Scientist: What surface does this minibinder cover on its target, a bacterial B box-type domain-containing protein?

The target is: MRKTTEGKCYYCKKVFNKTAIKKHLDSCDERKRLIEKTEKKNANGERCFCVSVEGFYIPAYWLYLDISSLATFRDLDEFLRDIWLECCGHLSAFEIKGIRYSSSPDRLYGEKHMSVDLTKILNVGIQFTYDYDFGTTTRLKLKVISECQRIKSDKKIELMARNLPPEIKCSYCEENAKQVCVECESWLCNKCVETHECDENMLLPVVNSPRVGQCGYTGSEED

The starting binder is: MKEEILKEFEERQKLVAGDLEEALKEFKKLLHFVFKNPELKPKARGIIQNFDSSIFKAKEAEKRR

Backbone model:
């Protein structure tokens, strides 16, 4: 798997490398057009955070998100589960400035609920972490890149950019893997899977997520 | 029907007990059983979350030693 990945701007659909995508988002003509259209319809334009997200140990998987100033950590938790993580309902938690915000908080451990106003917690330049599943953990690193004017949306969080699916090679040949066995950890192309001896229920699809091949994660709608 | 699957699921839940290392091993086996029998996912949700909570608390207790 490549250490760095190209990705797609979801406004103009063009592909950029990771360092170029941040600069492009600031100058994307299609994004500017959509912001301008929103302002003509609503003079009190909604504010947003632009947030980068990546796999903590596997930065080939990354997102740029438009997060409404009206959003909470619960909204962000639901978005991350939907796009990258949800397999069987594990607990999750954010940690920022030494404080945990848990999906099921325990006050004896000083944890807070996720239904918190992000404008009271986030500021440009802050970095924080997120864990999904406390046994077989998928850890993410998040950073608030900027504050911006929001494009009109019914959703509190929108995808601005995402890495293209990395190519992962089959463990047994030079073809790209399409499945991964969670029992033996082998990456399998369509040919090699036919002779694989592990139970077929232990096979998961190769998906564009840092949780690929873990627990029972089978991907999102885009996969 | 699925009575044999439910009975095995319940027996595996009982094995997820004891010290942290043994509980983690048995919980992994329980999860694999759920993946082989996906109709169990709704019944397993609370157990998975309780185990996530227990793992977090056990790790916090280790930090205090």
């Amino acid at each position: 798997m490549r250490k760095t990945t190209e990705g797609k701007c979801y406004y103009c659909k063009k592909v950029f490398n990771k360092t170029a995508i941040k600069k492009h988002l600031d100058s994307c003509d299609e994004r500017k057009r959509l912001i301008e259209k929103t302002e003509k319809k609503n003079a009190n334009g909604e504010r947003c955070f632009c947030v980068s997200v990546e796999g903590f140990y596997i930065p080939a998987y990354w997102l740029y998100l438009d997060i409404s100033s009206l959003a909470t950590f619960r909204d962000l938790d639901e978005f991350l589960r939907d796009i990258w993580l949800e397999c069987c309902g594990h607990l999750s938690a954010f940690e920022i400035k030494g404080i945990r915000y848990s999906s099921s908080p325990d006050r004896l451990y000083g944890e807070k609920h996720m239904s918190v106003d992000l404008t009271k917690i986030l500021n440009v330049g802050i970095q924080f972490t997120y864990d999904y599943d406390f046994g077989t953990t998928t850890r993410l690193k998040l950073k608030v890149i900027s504050e911006c004017q929001r494009i009109k949306s019914d959703k509190k969080i929108e995808l601005m950019a995402r890495n293209l699916p990395p190519e992962i090679k089959c463990s047994y040949c030079e073809e790209n893997a399409k499945q991964v066995c969670v029992e033996c950890e082998s990456w399998l192309c369509n040919k090699c899977v036919e002779t694989h001896e592990c139970d077929e229920n232990m096979l998961l699809p190769v998906v564009n997520s840092p949780r690929v091949g873990q627990c029972g994660y089978t991907g999102s709608e885009e996969d | 029907m699925k009575e044999e699957i439910l009975k095995e699921f319940e027996e595996r839940q009982k094995l997820v007990a004891g010290d942290l290392e043994e509980a983690l091993k048995e919980f992994k086996k329980l999860l694999h059983f759920v993946f082989k029998n996906p109709e169990l996912k709704p019944k397993a949700r609370g157990i998975i979350q309780n185990f996530d909570s227990s793992i977090f608390k056990a790790k916090e207790a280790e930090k205090r030693r």

Colleague: Mostly loops. The binder's second helix lies against target N201, M202, C215 and G216, while its third runs past H90, L91 and F134 to Y109. Numbers above 65 always belong to the target. Every structure and binding effect here is computed, not measured.

Scientist: What does F35L+K41E do?

Colleague: Binder F35 rests on C215 and G216, and K41 grazes C87. The pair is predicted to weaken binding, so the starting design stays. L35 shifts to C88 and E41 has no lasting contact. New salt bridges elsewhere apparently fail to compensate.

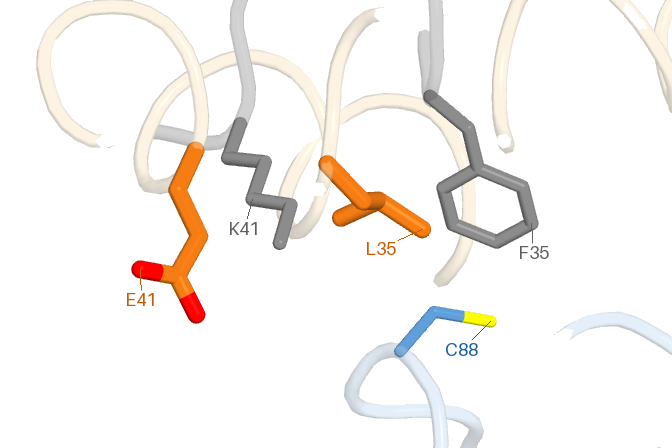
F35L+K41E near target C88, with old side chains gray, new ones orange and target residues blue. Dashes in these pictures mark polar contacts in a single prediction; only those that persist from model to model count as bonds in the text.

Scientist: And H32F+I55V?

Colleague: H32, in the second helix, touches M202, and I55, in the third, touches F134. This is expected to help and becomes the best design so far. F32 reaches V182 as well as M202, while V55 keeps F134. A more hydrophobic residue at 32 plausibly suits those nonpolar neighbors, though either edit could be responsible.

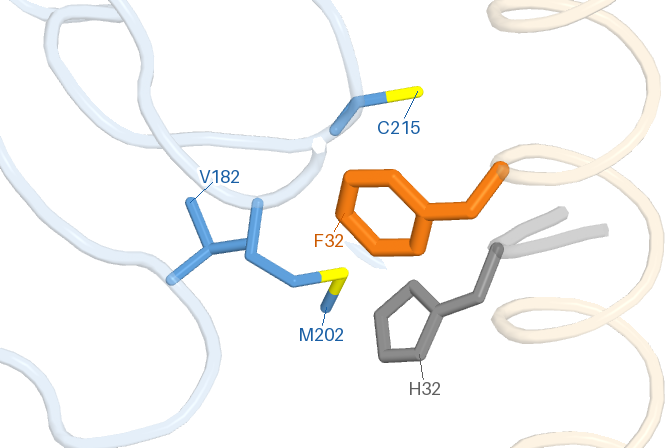
H32F beside target V182, M202 and C215.

Scientist: What about adding L31F+K57Q?

Colleague: L31 brushes C88, H90 and C215; K57 lies on Y109 and forms a salt bridge with D106. Predicted binding is about unchanged, so neither edit is kept. F31 settles against C215, and Q57 retains Y109 without the bridge. A gain and a loss may cancel.

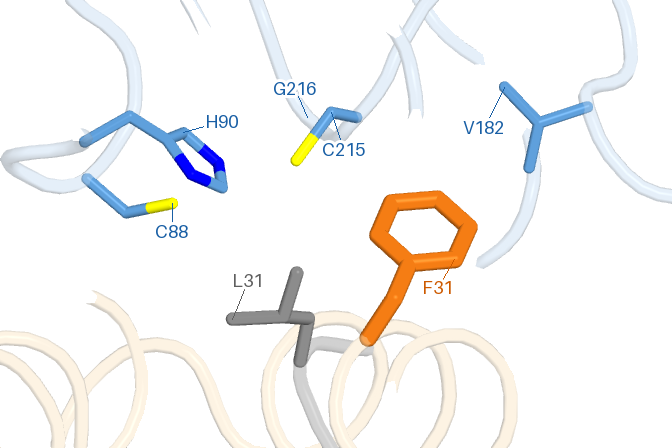
L31F among target C88, H90, V182, C215 and G216.

Scientist: How does L31I+D52E fare?

Colleague: L31 has those same light contacts. D52, in the third helix, hydrogen-bonds to H90 and the L91 backbone and touches F134. The pair is computed to be favorable, and both carry forward. I31 meets C215, while E52 adds contact with D133 and a hydrogen bond to the F134 backbone. Glutamate's extra reach may outweigh the like charge on D133, but its share is not isolated.

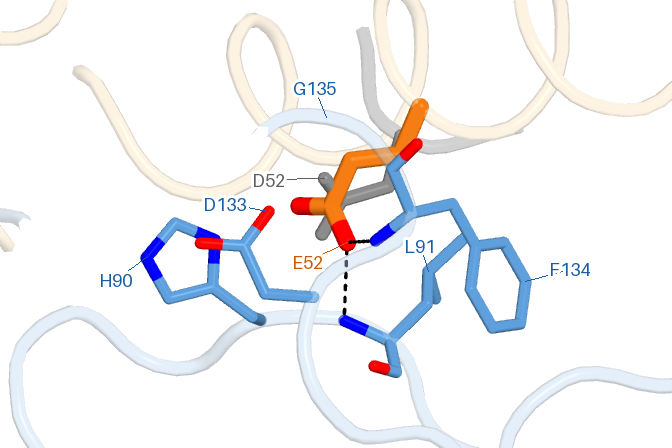
D52E with target H90, L91, D133 and F134.

Scientist: What happens with F32L+K41N?

Colleague: In the best design so far, F32 touches M202 and K41 hydrogen-bonds to the C87 backbone. The edits are predicted to destabilize the complex greatly and are dropped. L32 still covers M202 and reaches V182, but N41 has no steady partner. That points tentatively to the lost lysine bond.

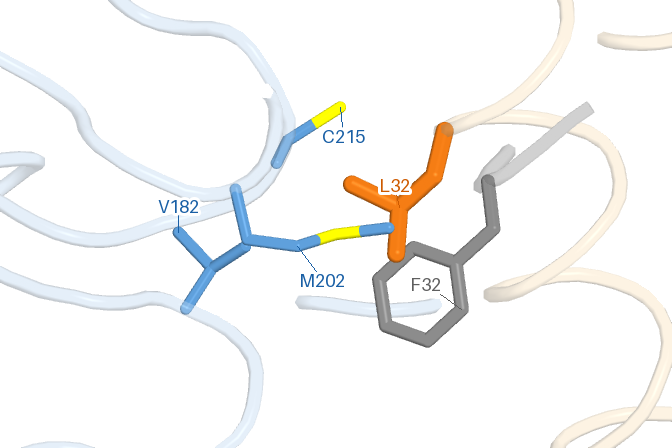
F32L near target V182, M202 and C215.

Scientist: And F35L+F56W?

Colleague: F35 now sits against N201, M202, L204 and G216, and F56, in the third helix, against R100 and Y109. The computed effect is roughly neutral, so both phenylalanines stay. L35 touches M202 and C215, and W56 adds F134. Both hydrophobic replacements may be tolerated, or one may offset the other.

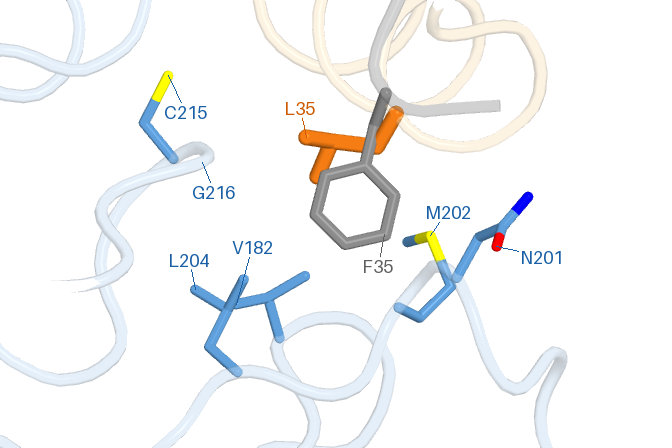
F35L with target N201, M202, L204, C215 and G216.

Scientist: What comes of F27H+F32M?

Colleague: Along the second helix, F27 contacts G135 and F32 contacts M202. This pair is predicted to strengthen binding and joins the best design so far. Both replacements keep those partners, while binder I31 gains H90 and F56 gains E111. The helices may seat better, since the edited residues' own contacts don't explain the gain.

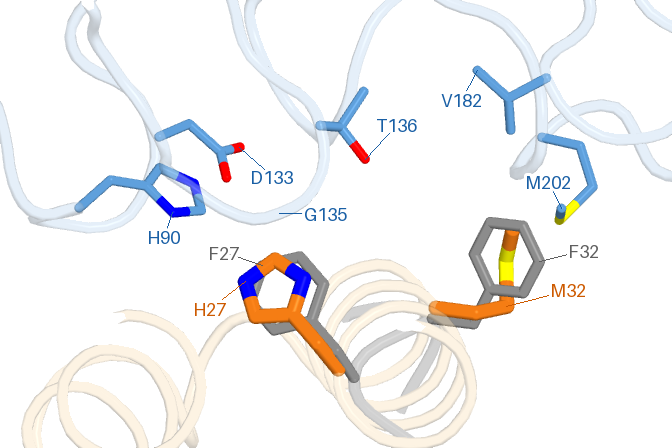
F27H+F32M near target H90, G135, V182 and M202.

Scientist: From there, H27S+F35S?

Colleague: H27 leans on G135, and F35 on V182, M202, L204 and G216. The change is expected to hurt and is set aside. S27 loses steady contact and S35 only skims the target. Serine is probably too small and polar to cover the patch around M202.

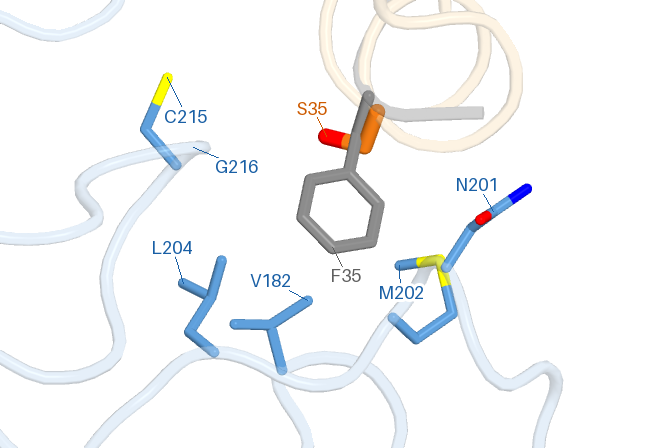
F35S facing target V182, M202, L204 and G216.

Scientist: What about L24E+F35Y?

Colleague: L24, in the second helix, touches G135, and F35 occupies that same patch. The result is computed to be unfavorable, so neither stays. E24 disengages, while Y35 loses V182 but hydrogen-bonds to the N201 and L203 backbones. Those bonds may not repay the lost packing and the cost of stripping water from a hydroxyl.

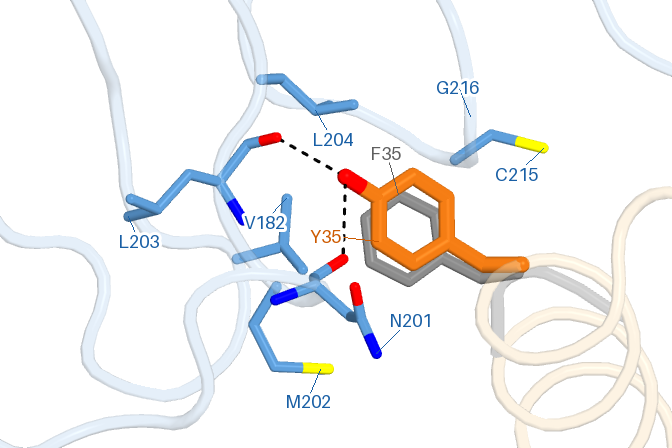
F35Y among target V182, N201, M202, L203 and L204.

Scientist: How about I31K+F56A?

Colleague: I31 contacts H90 and C215; F56 spans R100, Y109 and E111. These edits are predicted to weaken binding and are discarded. K31 gains a salt bridge with D133 and a hydrogen bond to T136, but approaches positively charged R211. A56 touches only F134, and binder K57 loses its bridge to D106. Repulsion and the missing ring could both contribute.

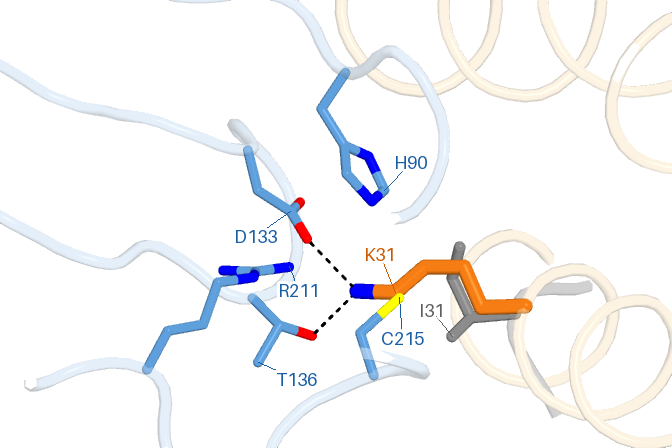
I31K with target H90, D133, T136, R211 and C215.

Scientist: And L24D+E52N?

Colleague: L24 rests on G135, while E52 bonds to H90 and the L91 and F134 backbones. This trial is computed to be strongly unfavorable and is not kept. N52 preserves those bonds and adds one to D133, yet no longer nestles against D133 or F134. Binder positions 24 and 27 both lose G135. Packing here may matter more than relieving charge repulsion.

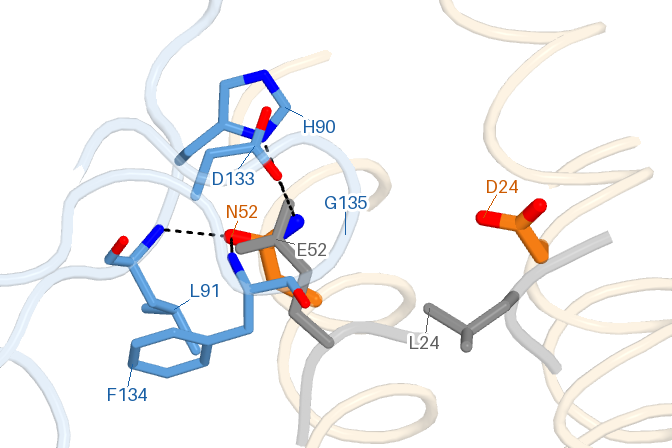
L24D+E52N near target H90, L91, D133, F134 and G135.

Scientist: What does V55S+F56W give?

Colleague: V55 just grazes F134, and F56 lies across R100, Y109 and E111. The pair is expected to hurt, so it is left out. W56 keeps those partners, while S55 has no stable contact. Since tryptophan appeared in a neutral pair earlier, serine is the likelier cause, perhaps through lost nonpolar surface near F134.

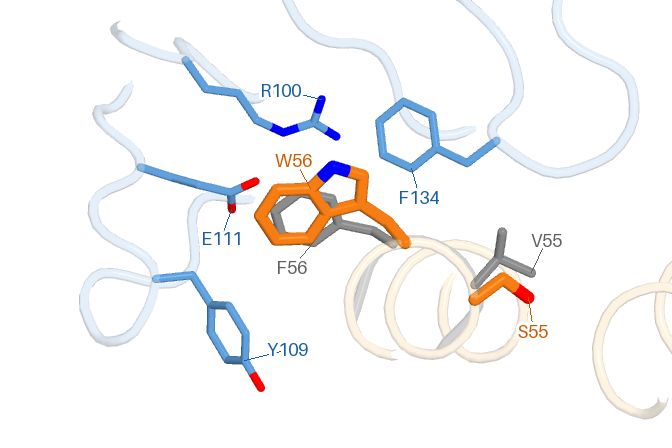
V55S+F56W beside target R100, Y109, E111 and F134.

Scientist: What about K41E+R45A?

Colleague: Early in the third helix, K41 bonds to the C87 backbone and R45 lies against G89. Replacing them is predicted to destabilize the complex, so both remain. E41 contacts C88 and bonds to its backbone instead, while A45 scarcely reaches C88. This target loop may prefer long, positive side chains.

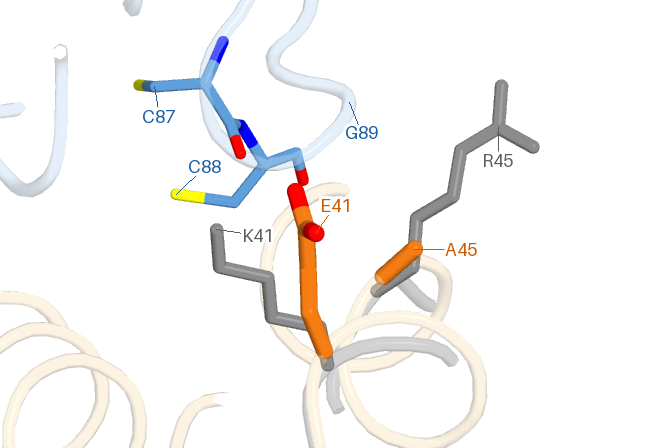
K41E+R45A along target C87, C88 and G89.

Scientist: And F35H+F56L?

Colleague: F35 covers the M202 patch, and F56 the Y109 patch. The combination is computed to be unfavorable and is not adopted. H35 makes only glancing contacts, and L56 retains just R100. Reduced coverage at both sites is the likely cost.

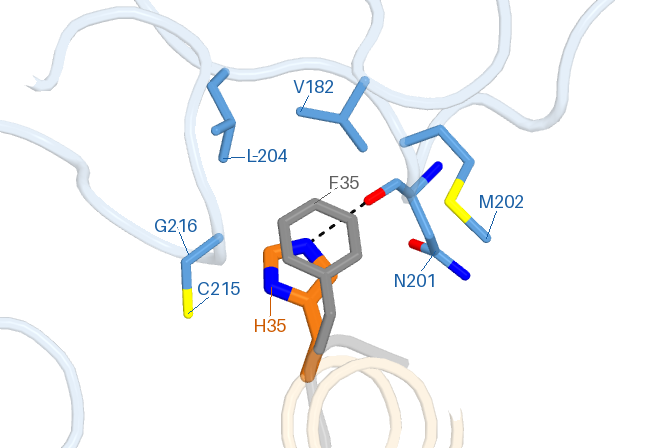
F35H near target V182, N201, M202, L204 and G216.

Scientist: How does K41Y+F56H turn out?

Colleague: K41 holds the C87 backbone, and F56 meets R100, Y109 and E111. The pair is predicted to weaken binding sharply and is rejected. Y41 trades the backbone bond for contact with C88. H56 hydrogen-bonds to R100 and E111 and touches F134, but leaves Y109. Again, new polar bonds seem unable to replace what is lost.

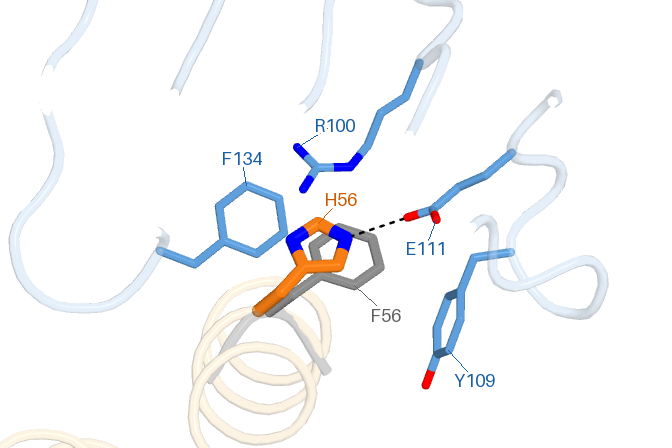
F56H with target R100, Y109, E111 and F134.

Scientist: Which design is best overall?

Colleague: The one carrying F27H+L31I+H32M+D52E+I55V relative to the start. It is predicted to bind far better, with a confidently modelled interface.

Its sequence is: MKEEILKEFEERQKLVAGDLEEALKEHKKLIMFVFKNPELKPKARGIIQNFESSVFKAKEAEKRR

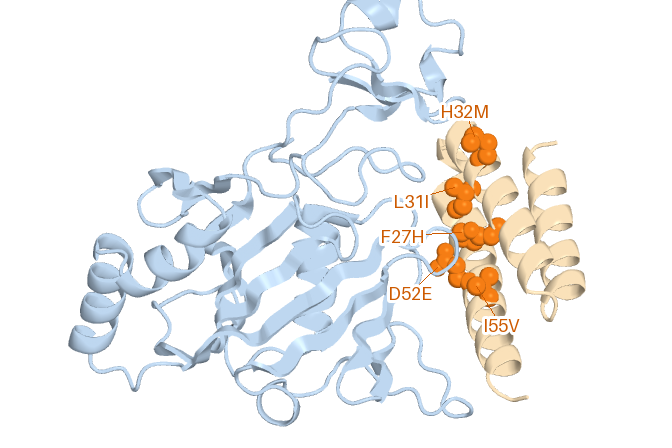
The final complex, with the target pale blue, the binder pale orange and side chains that differ from the start as orange spheres.

Scientist: So what does this target want from a binder?

Colleague: The predictions favor a hydrogen-bonded center flanked by hydrophobic packing, though paired edits leave individual contributions uncertain. Centrally, they favor glutamate at binder position 52, reaching target H90 and the L91 and F134 backbones. On one flank, they favor phenylalanine at 35 and methionine at 32 over M202, with isoleucine at 31 against H90 and C215. On the other, they favor a large aromatic at 56 across R100 and Y109.

They also favor keeping binder K41 and R45 along the C87 to G89 loop, and L24 and H27 against G135. They argue against acids at 24, replacing K41, and small or more polar residues at 35, 55 and 56, even where a replacement offers extra hydrogen bonds.